# Side-chain swaps in an antibody Fv designed against aspartate 1-decarboxylase

Target, aspartate 1-decarboxylase: MLRKLLKSKLHRATLTGAELHYEGSLGVDEDLLKAAGLQPNEAVHVWNVNNGSRLQTYVVPAPAGSGAVCLYGSVARKGQAGDVVIIAAFGWMDEEEARVHRPQVVLLGEGNQVKAVR

Starting Fv: VH: EVQLVQSGAEVKKPGASVKVSCKASGYSFTASVFHWVRQAPGQGLEWIGYIVPVIGKITYRRKFQGRVTMTADTSTSTVYMELSSLRSEDTAVYYCARILPENYYSYAMDYWGQGTLVTVSS VL: DVQVTQSPSSLSASVGDRVTITCRSSQSLLYYYGNTRLSWYLHKPGKAPQLLIYEVSKRASGVPDRFSGSGSGTDFTLTISSLQPEDFATYYCQQRLKGTLTFGQGTKVEIK

Modelled complex:
């Protein structure tokens, strides 16, 4: 049996922009992607704390160390620069994987810097 | 229309400080990344650092760490670069440059201010 | 910091010449996902720098197609296929591998 479990999340990222006229979905600083174990094109949910919007998209890399977290394309209507979001990824795991799985939670602080990893 | 307008030329004595302003218009100020770059006479372009106003992120080149301060004023759509303990080798044209969100992926500086000449002379 | 070094430091050329400028990085500009953030700028006295090429080979808006970029890893090239009078300027490569940027020392292209 496969179970769908929270794989990882970036908790309380601040959006740095929202741009309708670009290919893609959610641009994320490569260092943050690495910290959360996210691969390019991996599917994510984005939950907007400021306006309650929920969306699904995929991540694309932004320059490492930039602090960038940017909505691109149609999803840009779901937020604006300065909004706080939760970015969550889910994965399908068999019973053995699920038994030992611990989601990787990356807490973000000022400047979208990694505050803690749990 | 994206525009960056910098403050006027300044003459300073060694040991003083200078604060250069860069007023942005034509796009959301908080959605932008601002860089500072200088060119001394007879020298190449030298990157100083950048500021991301929306998240308060600031990064300085190590060479300038401790002498440079970058700030942003959202109410006036203006970023500032202050350089302290000036020396004659700090004589340069200082440019601000702006990156809009559609360019975050490339991080290329495609909008530049007109430049501000800072002269440090005894 | 990642260093980039241009060659030559200067050159003399005539209108219509093919010009090639190289940029070498002290380490590979491939990062975690294989993205390469190398840009080329043109700078004329009394004017602000102008973006020519980004991401190695992509021309910025309004840049003529006589400008082309190529390369990978540590070695990059800007080519001007047929030099025009307005192309006499200083050219800079610029890298952004991590959170900091560095420019090459510049290549001055002068009238022969």

The site centred on the target stretch from P61 to A68. The heavy chain met this stretch and extended to target T14, T16, E19, Y72 and the loop at G111. The light chain reached from target P63 to the helix carrying E30, L33 and K34 and the adjoining loop, L38 to P40.

Binder residues are labelled heavy or light and numbered sequentially along each chain. All structures and binding outcomes described here were computed, and none was measured. Each design was compared with the reference, meaning the best design up to that point, initially the starting Fv.

## Heavy P101E + light Y33H

Predicted affinity declined sharply with heavy P101E + light Y33H. In the reference, the heavy P101 backbone hydrogen-bonded to target Y72, while light Y33 lay against target L33, Q39 and P40 and bonded to the L38 backbone. The design could not be placed reliably, and neither swap could be singled out.

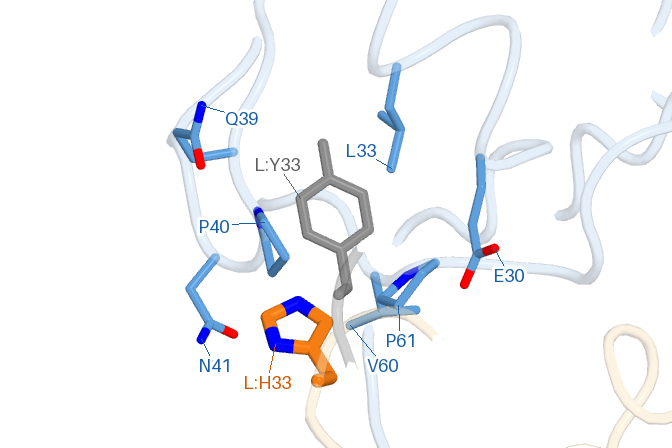
Light Y33H overlaid on the reference pose, with the old side chain gray, the new one orange and target residues, including L33, Q39 and P40, blue. Only one of the repeated predictions is pictured each time, with dashes for its possible hydrogen bonds; only those that persist from model to model count as bonds in the text.

## Light R37Y

When light R37Y was tried, modelled binding rose. Arginine had formed a salt bridge with target E30 and rested on P63; tyrosine kept both partners, now meeting E30 through a hydrogen bond. Its ring may have offered the target proline a better surface. Although heavy Y105 lost target P61 and light Y33 lost target Q39, this design became the reference.

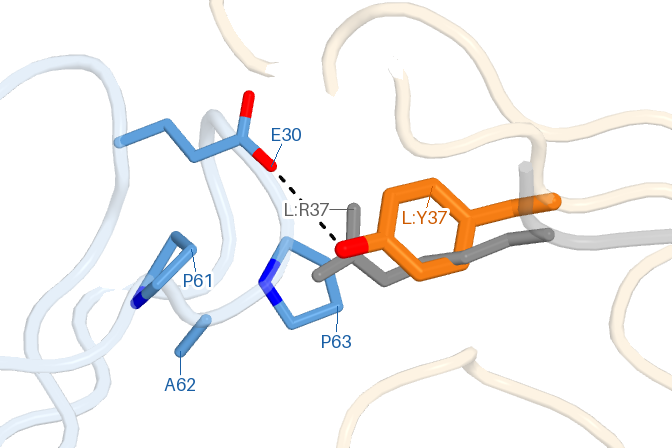
Light R37Y beside target E30 and P61 to P63.

## Heavy V52I + light R96Y

The predicted effect of heavy V52I + light R96Y was, in a word, neutral. Heavy I52 only grazed target S66, as valine had. Light Y96 reproduced arginine's contact with target P63 and its hydrogen bond to the A64 backbone. Hydrogen bonds to target Y22 and D31 disappeared elsewhere, and neither swap was retained.

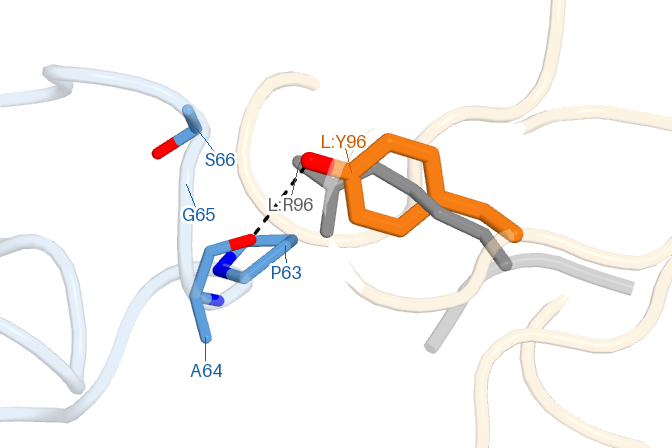
Light R96Y beside target P63 to S66.

## Light Y32F + light Y33N

Light Y32F + light Y33N made the Fv a far worse predicted binder. Light Y32 had touched target E30 and K34, and light Y33 had covered target E30, L33 and P40 while bonding to the L38 backbone. No dependable pose emerged. Asparagine was plausibly too short to span that surface, but its effect was not isolated.

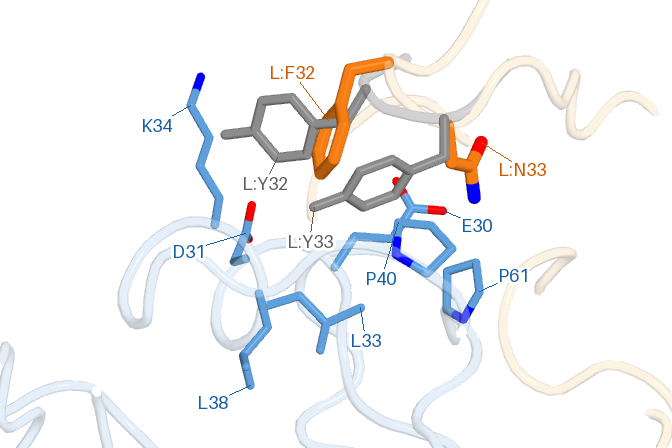
Light Y32F + light Y33N overlaid on the reference pose near target E30, L33, K34, L38 and P40.

## Heavy K57Q

Heavy K57Q left the reference as much the better predicted binder. Lysine had lain against target S66, whereas the glutamine design had no trustworthy placement. Loss of positive charge may have mattered, but that modest contact did not explain so large a decline.

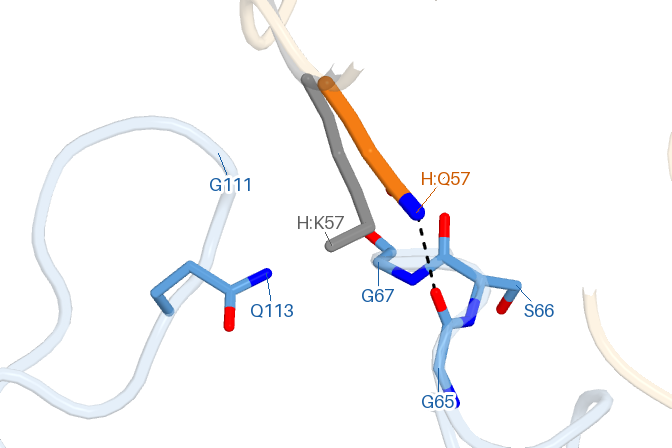
Heavy K57Q near target G65, S66, G67 and G111.

## Heavy Y107D + light Y31K

Computed affinity improved with heavy Y107D + light Y31K, and both swaps were carried forward. Light Y31 had contacted target E30 and A64 and hydrogen-bonded to D31; lysine instead formed a salt bridge with E30, a reasonable match for this acidic patch. Heavy D107 kept tyrosine's contact with target P63 but gave up S66.

Heavy P101, Y104 and Y105 gained contacts with target G17, T16 and Y22, respectively. Meanwhile, light Y32 left target E30 and K34, and heavy E102 lost its backbone bond to target Y22. The gain could not be assigned to either swap alone.

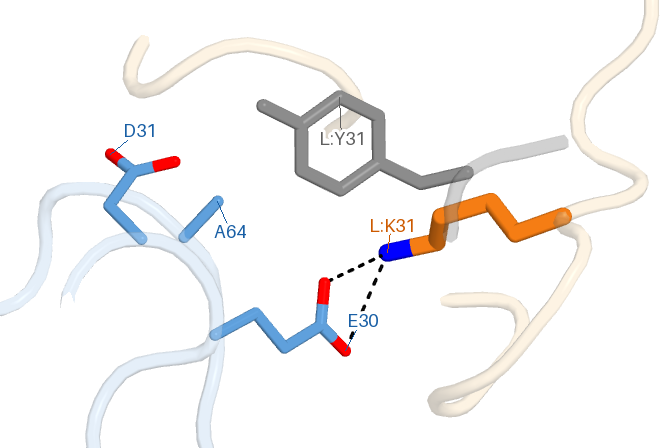
Light Y31K beside target E30, D31 and A64.

## Heavy Y105L

With heavy Y105L, modelled binding rose substantially. Tyrosine had contacted target Y22, V60 and Y72, whereas leucine settled against V60, A62 and Y72. The smaller aliphatic side chain probably fitted this hydrophobic patch more closely. Heavy K57 also gained a hydrogen bond to the target G65 backbone, although heavy Y104 lost its packing against target A68, as did light Y37 against target E30. This design became the reference.

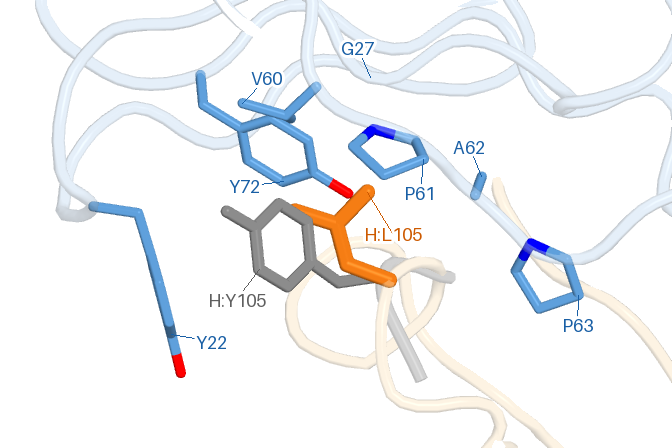
Heavy Y105L among target Y22, V60, A62 and Y72.

## Heavy V52A + light Y33I

The computed verdict on heavy V52A + light Y33I was worse. Heavy V52 had brushed target T16 and S66, but alanine made no consistent contact. Light Y33 had spanned target L33, K34 and L38 to P40; isoleucine retained only P40 and could not bond to the L38 backbone. Heavy I55 also lost target N112, and heavy K57 its bond to target G65. Either swap could have contributed.

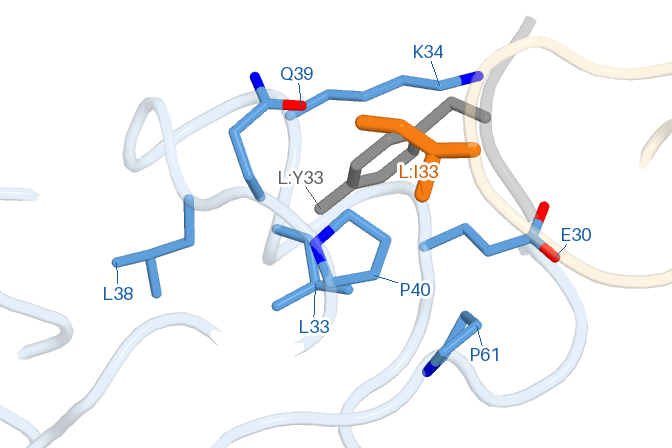
Light Y33I near target L33, K34 and L38 to P40.

## Light Y37F

Light Y37F made the Fv bind less well in the prediction. The ring stayed on target P63, but the hydrogen bond to E30 went with the hydroxyl. New packing elsewhere, including light K31 against target E30, did not compensate, suggesting that the hydroxyl was part of tyrosine's value here.

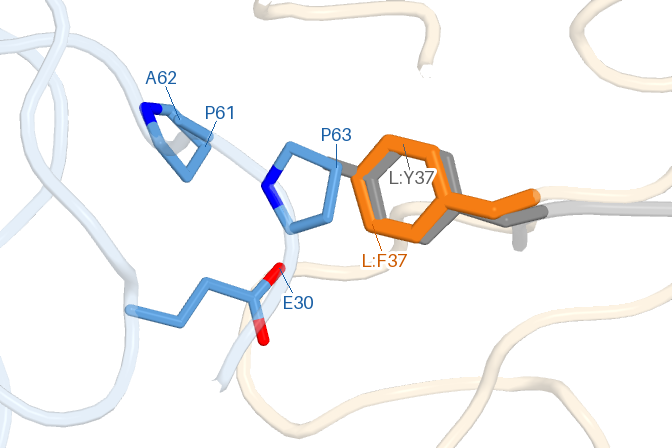
Light Y37F beside target E30 and P63.

## Heavy Y104R + light R96L

Heavy Y104R + light R96L left the reference far ahead in predicted binding. Heavy Y104 had rested on target T16 and C70 and bonded to the T16 backbone; arginine offered only a hydrogen bond to T16. Light L96 kept target P63 but lost S66, and heavy D107 came away from target P63. Lost aromatic packing was one possible cause, though the swaps were not separated.

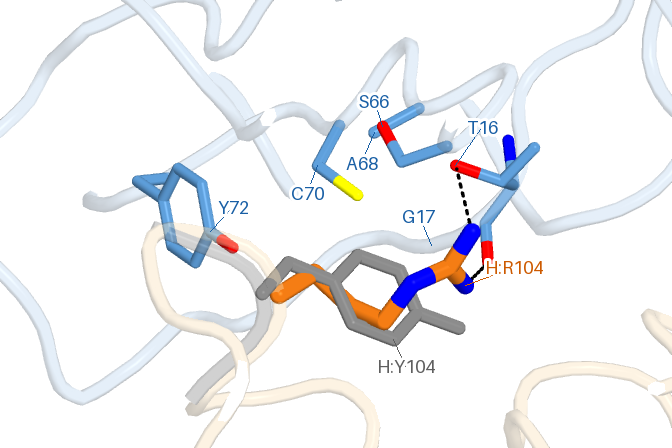
Heavy Y104R near target T16, C70 and Y72.

## Heavy V52L

Predicted affinity declined steeply with heavy V52L. Leucine pressed against target T16, which valine had only skimmed, but hydrogen bonds from heavy K57 to target G65 and from light Y37 to target E30 were lost. Because isoleucine had been tolerated in a paired swap, leucine's different branching, more than its size, may have shifted the interface.

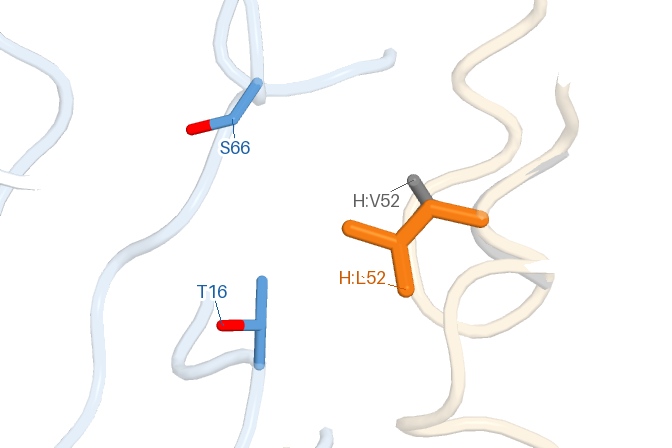
Heavy V52L beside target T16 and S66.

## Heavy P101N

When heavy P101N was tried, modelled binding dropped sharply. Asparagine preserved the backbone bond to target Y72 and added packing and a hydrogen bond with E19, so the contacts did not account for the result. Proline restricts backbone motion and may have held CDR-H3 in a favorable shape.

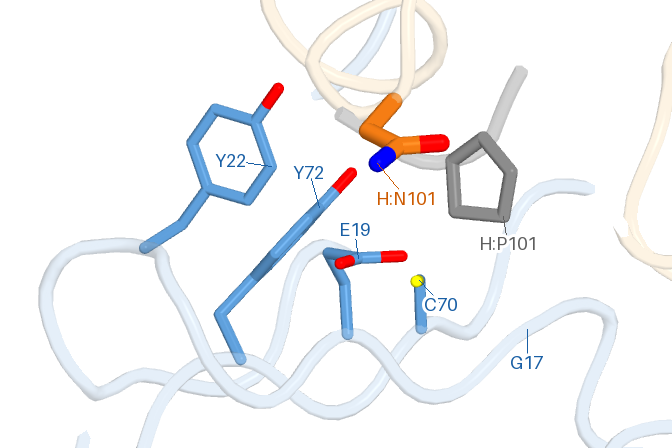
Heavy P101N near target G17, E19 and Y72.

## Heavy Y104I + light Y33H

In short, heavy Y104I + light Y33H was predicted to be far worse. Heavy I104 lost tyrosine's hold on target T16 and C70 and merely grazed P63, A68 and Y72. Light H33 kept only target P40, and light Y37 lost its bond to target E30. Both replacements seemed to lack tyrosine's reach, but their separate costs were unknown.

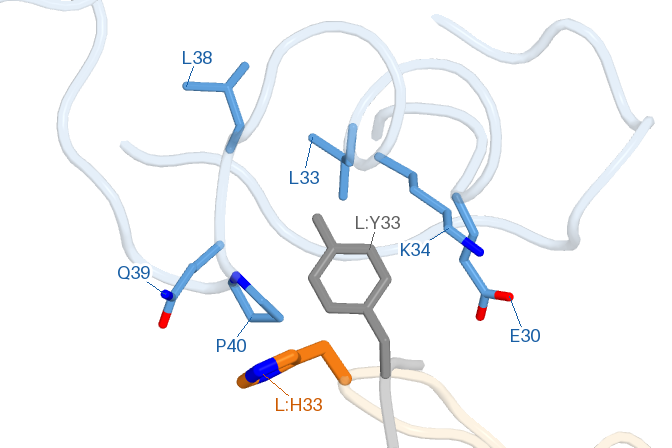
Light Y33H near target L33, K34, L38 and P40.

## Heavy P101W

Heavy P101W made the Fv a much poorer predicted binder. Tryptophan lay against target E19 and H21, but the backbone bond to Y72 disappeared. Heavy I55 also lost target N112, and light Y33 lost target Q39. As with asparagine, removing proline's constraint was a plausible cause, here perhaps compounded by bulk.

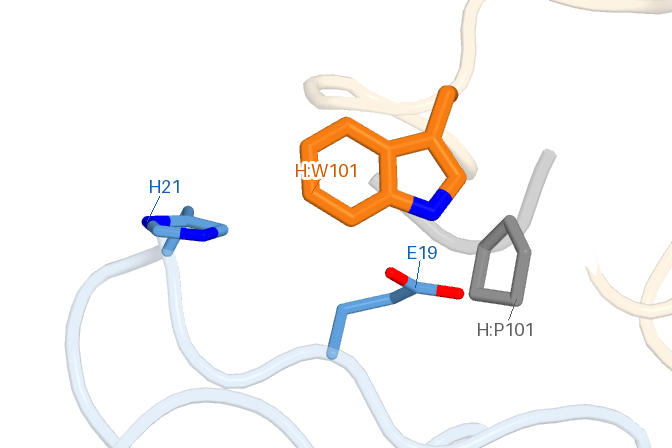
Heavy P101W near target E19 and H21, with the reference overlaid on the new pose.

## Heavy D107F

With heavy D107F, the reference remained by far the better computed binder. Both side chains touched target P63, and light Y33 lost target Q39, changes too small to explain the outcome. The position may have preferred a small or charged residue, although earlier references had accommodated tyrosine.

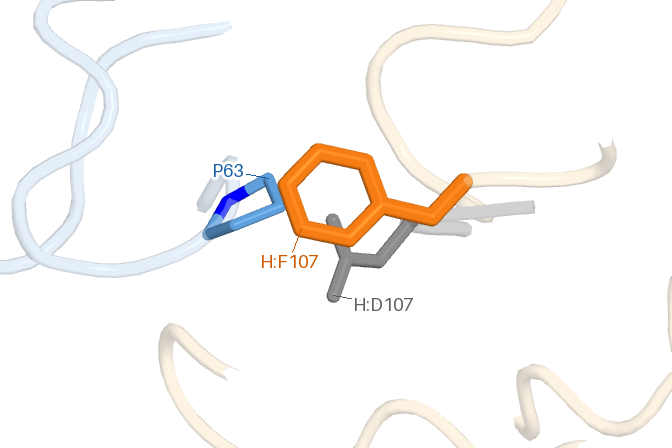
Heavy D107F beside target P63.

## Heavy K57Q + heavy L105I

Predicted affinity fell far below the reference with heavy K57Q + heavy L105I. Heavy K57 had engaged target G65 and S66, and heavy L105 had covered target V60, A62 and Y72; the new pose was too uncertain to interpret. Since heavy K57Q had been damaging alone, this design said little about isoleucine.

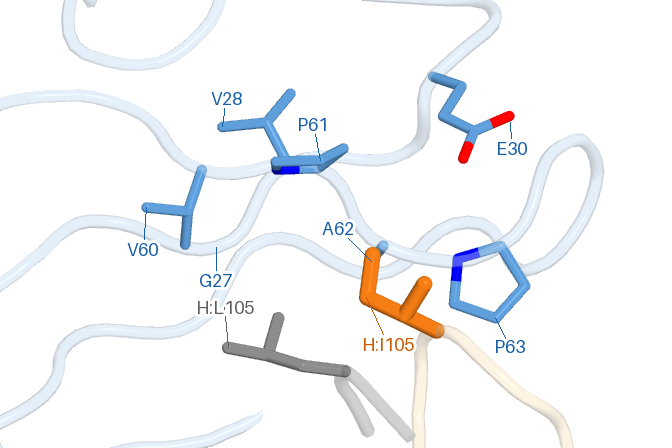
Heavy L105I overlaid on the reference pose near target G27 and V60 to P63.

## The best design

The best design combined heavy Y105L + heavy Y107D + light Y31K + light R37Y. It had a confidently modelled interface and was predicted to bind far better than the starting Fv.

Final Fv: VH: EVQLVQSGAEVKKPGASVKVSCKASGYSFTASVFHWVRQAPGQGLEWIGYIVPVIGKITYRRKFQGRVTMTADTSTSTVYMELSSLRSEDTAVYYCARILPENYLSDAMDYWGQGTLVTVSS VL: DVQVTQSPSSLSASVGDRVTITCRSSQSLLKYYGNTYLSWYLHKPGKAPQLLIYEVSKRASGVPDRFSGSGSGTDFTLTISSLQPEDFATYYCQQRLKGTLTFGQGTKVEIK

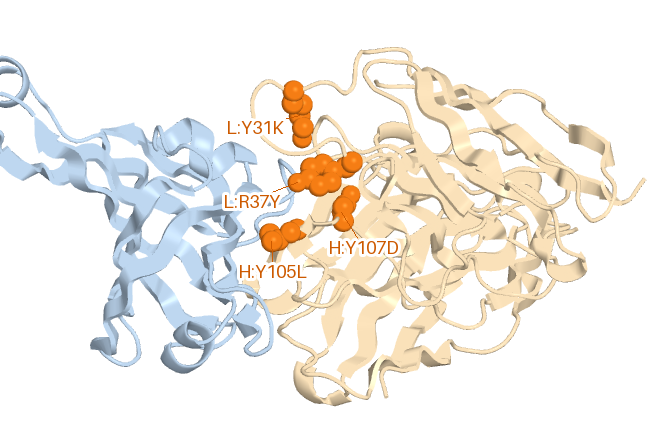
The final complex, with the target pale blue, the binder pale orange and side chains that differ from the start as orange spheres.

## What the predictions favored

On the light chain, the predictions favored tyrosines that both packed and hydrogen-bonded: Y33 across the target surface from L33 to P40, and Y37 between target P63 and E30. Light K31 supplied a positive partner for target E30, though its benefit was seen only together with heavy D107.

On the heavy chain, they favored a compact hydrophobic leucine at 105 against target V60, A62 and Y72, along with proline at 101, lysine at 57 and aspartate over phenylalanine at 107. The ring of heavy Y104 on target T16 and C70 appeared worth keeping, on evidence from paired swaps. Heavy Y27, Y50, V54 and I55 also carried the interface but were never varied.

The changes to avoid were replacing heavy P101, putting glutamine at heavy 57 or leucine at heavy 52, and removing the hydroxyl of light Y37. Every design that shortened light Y33 also had weaker predicted binding, although each carried a second swap.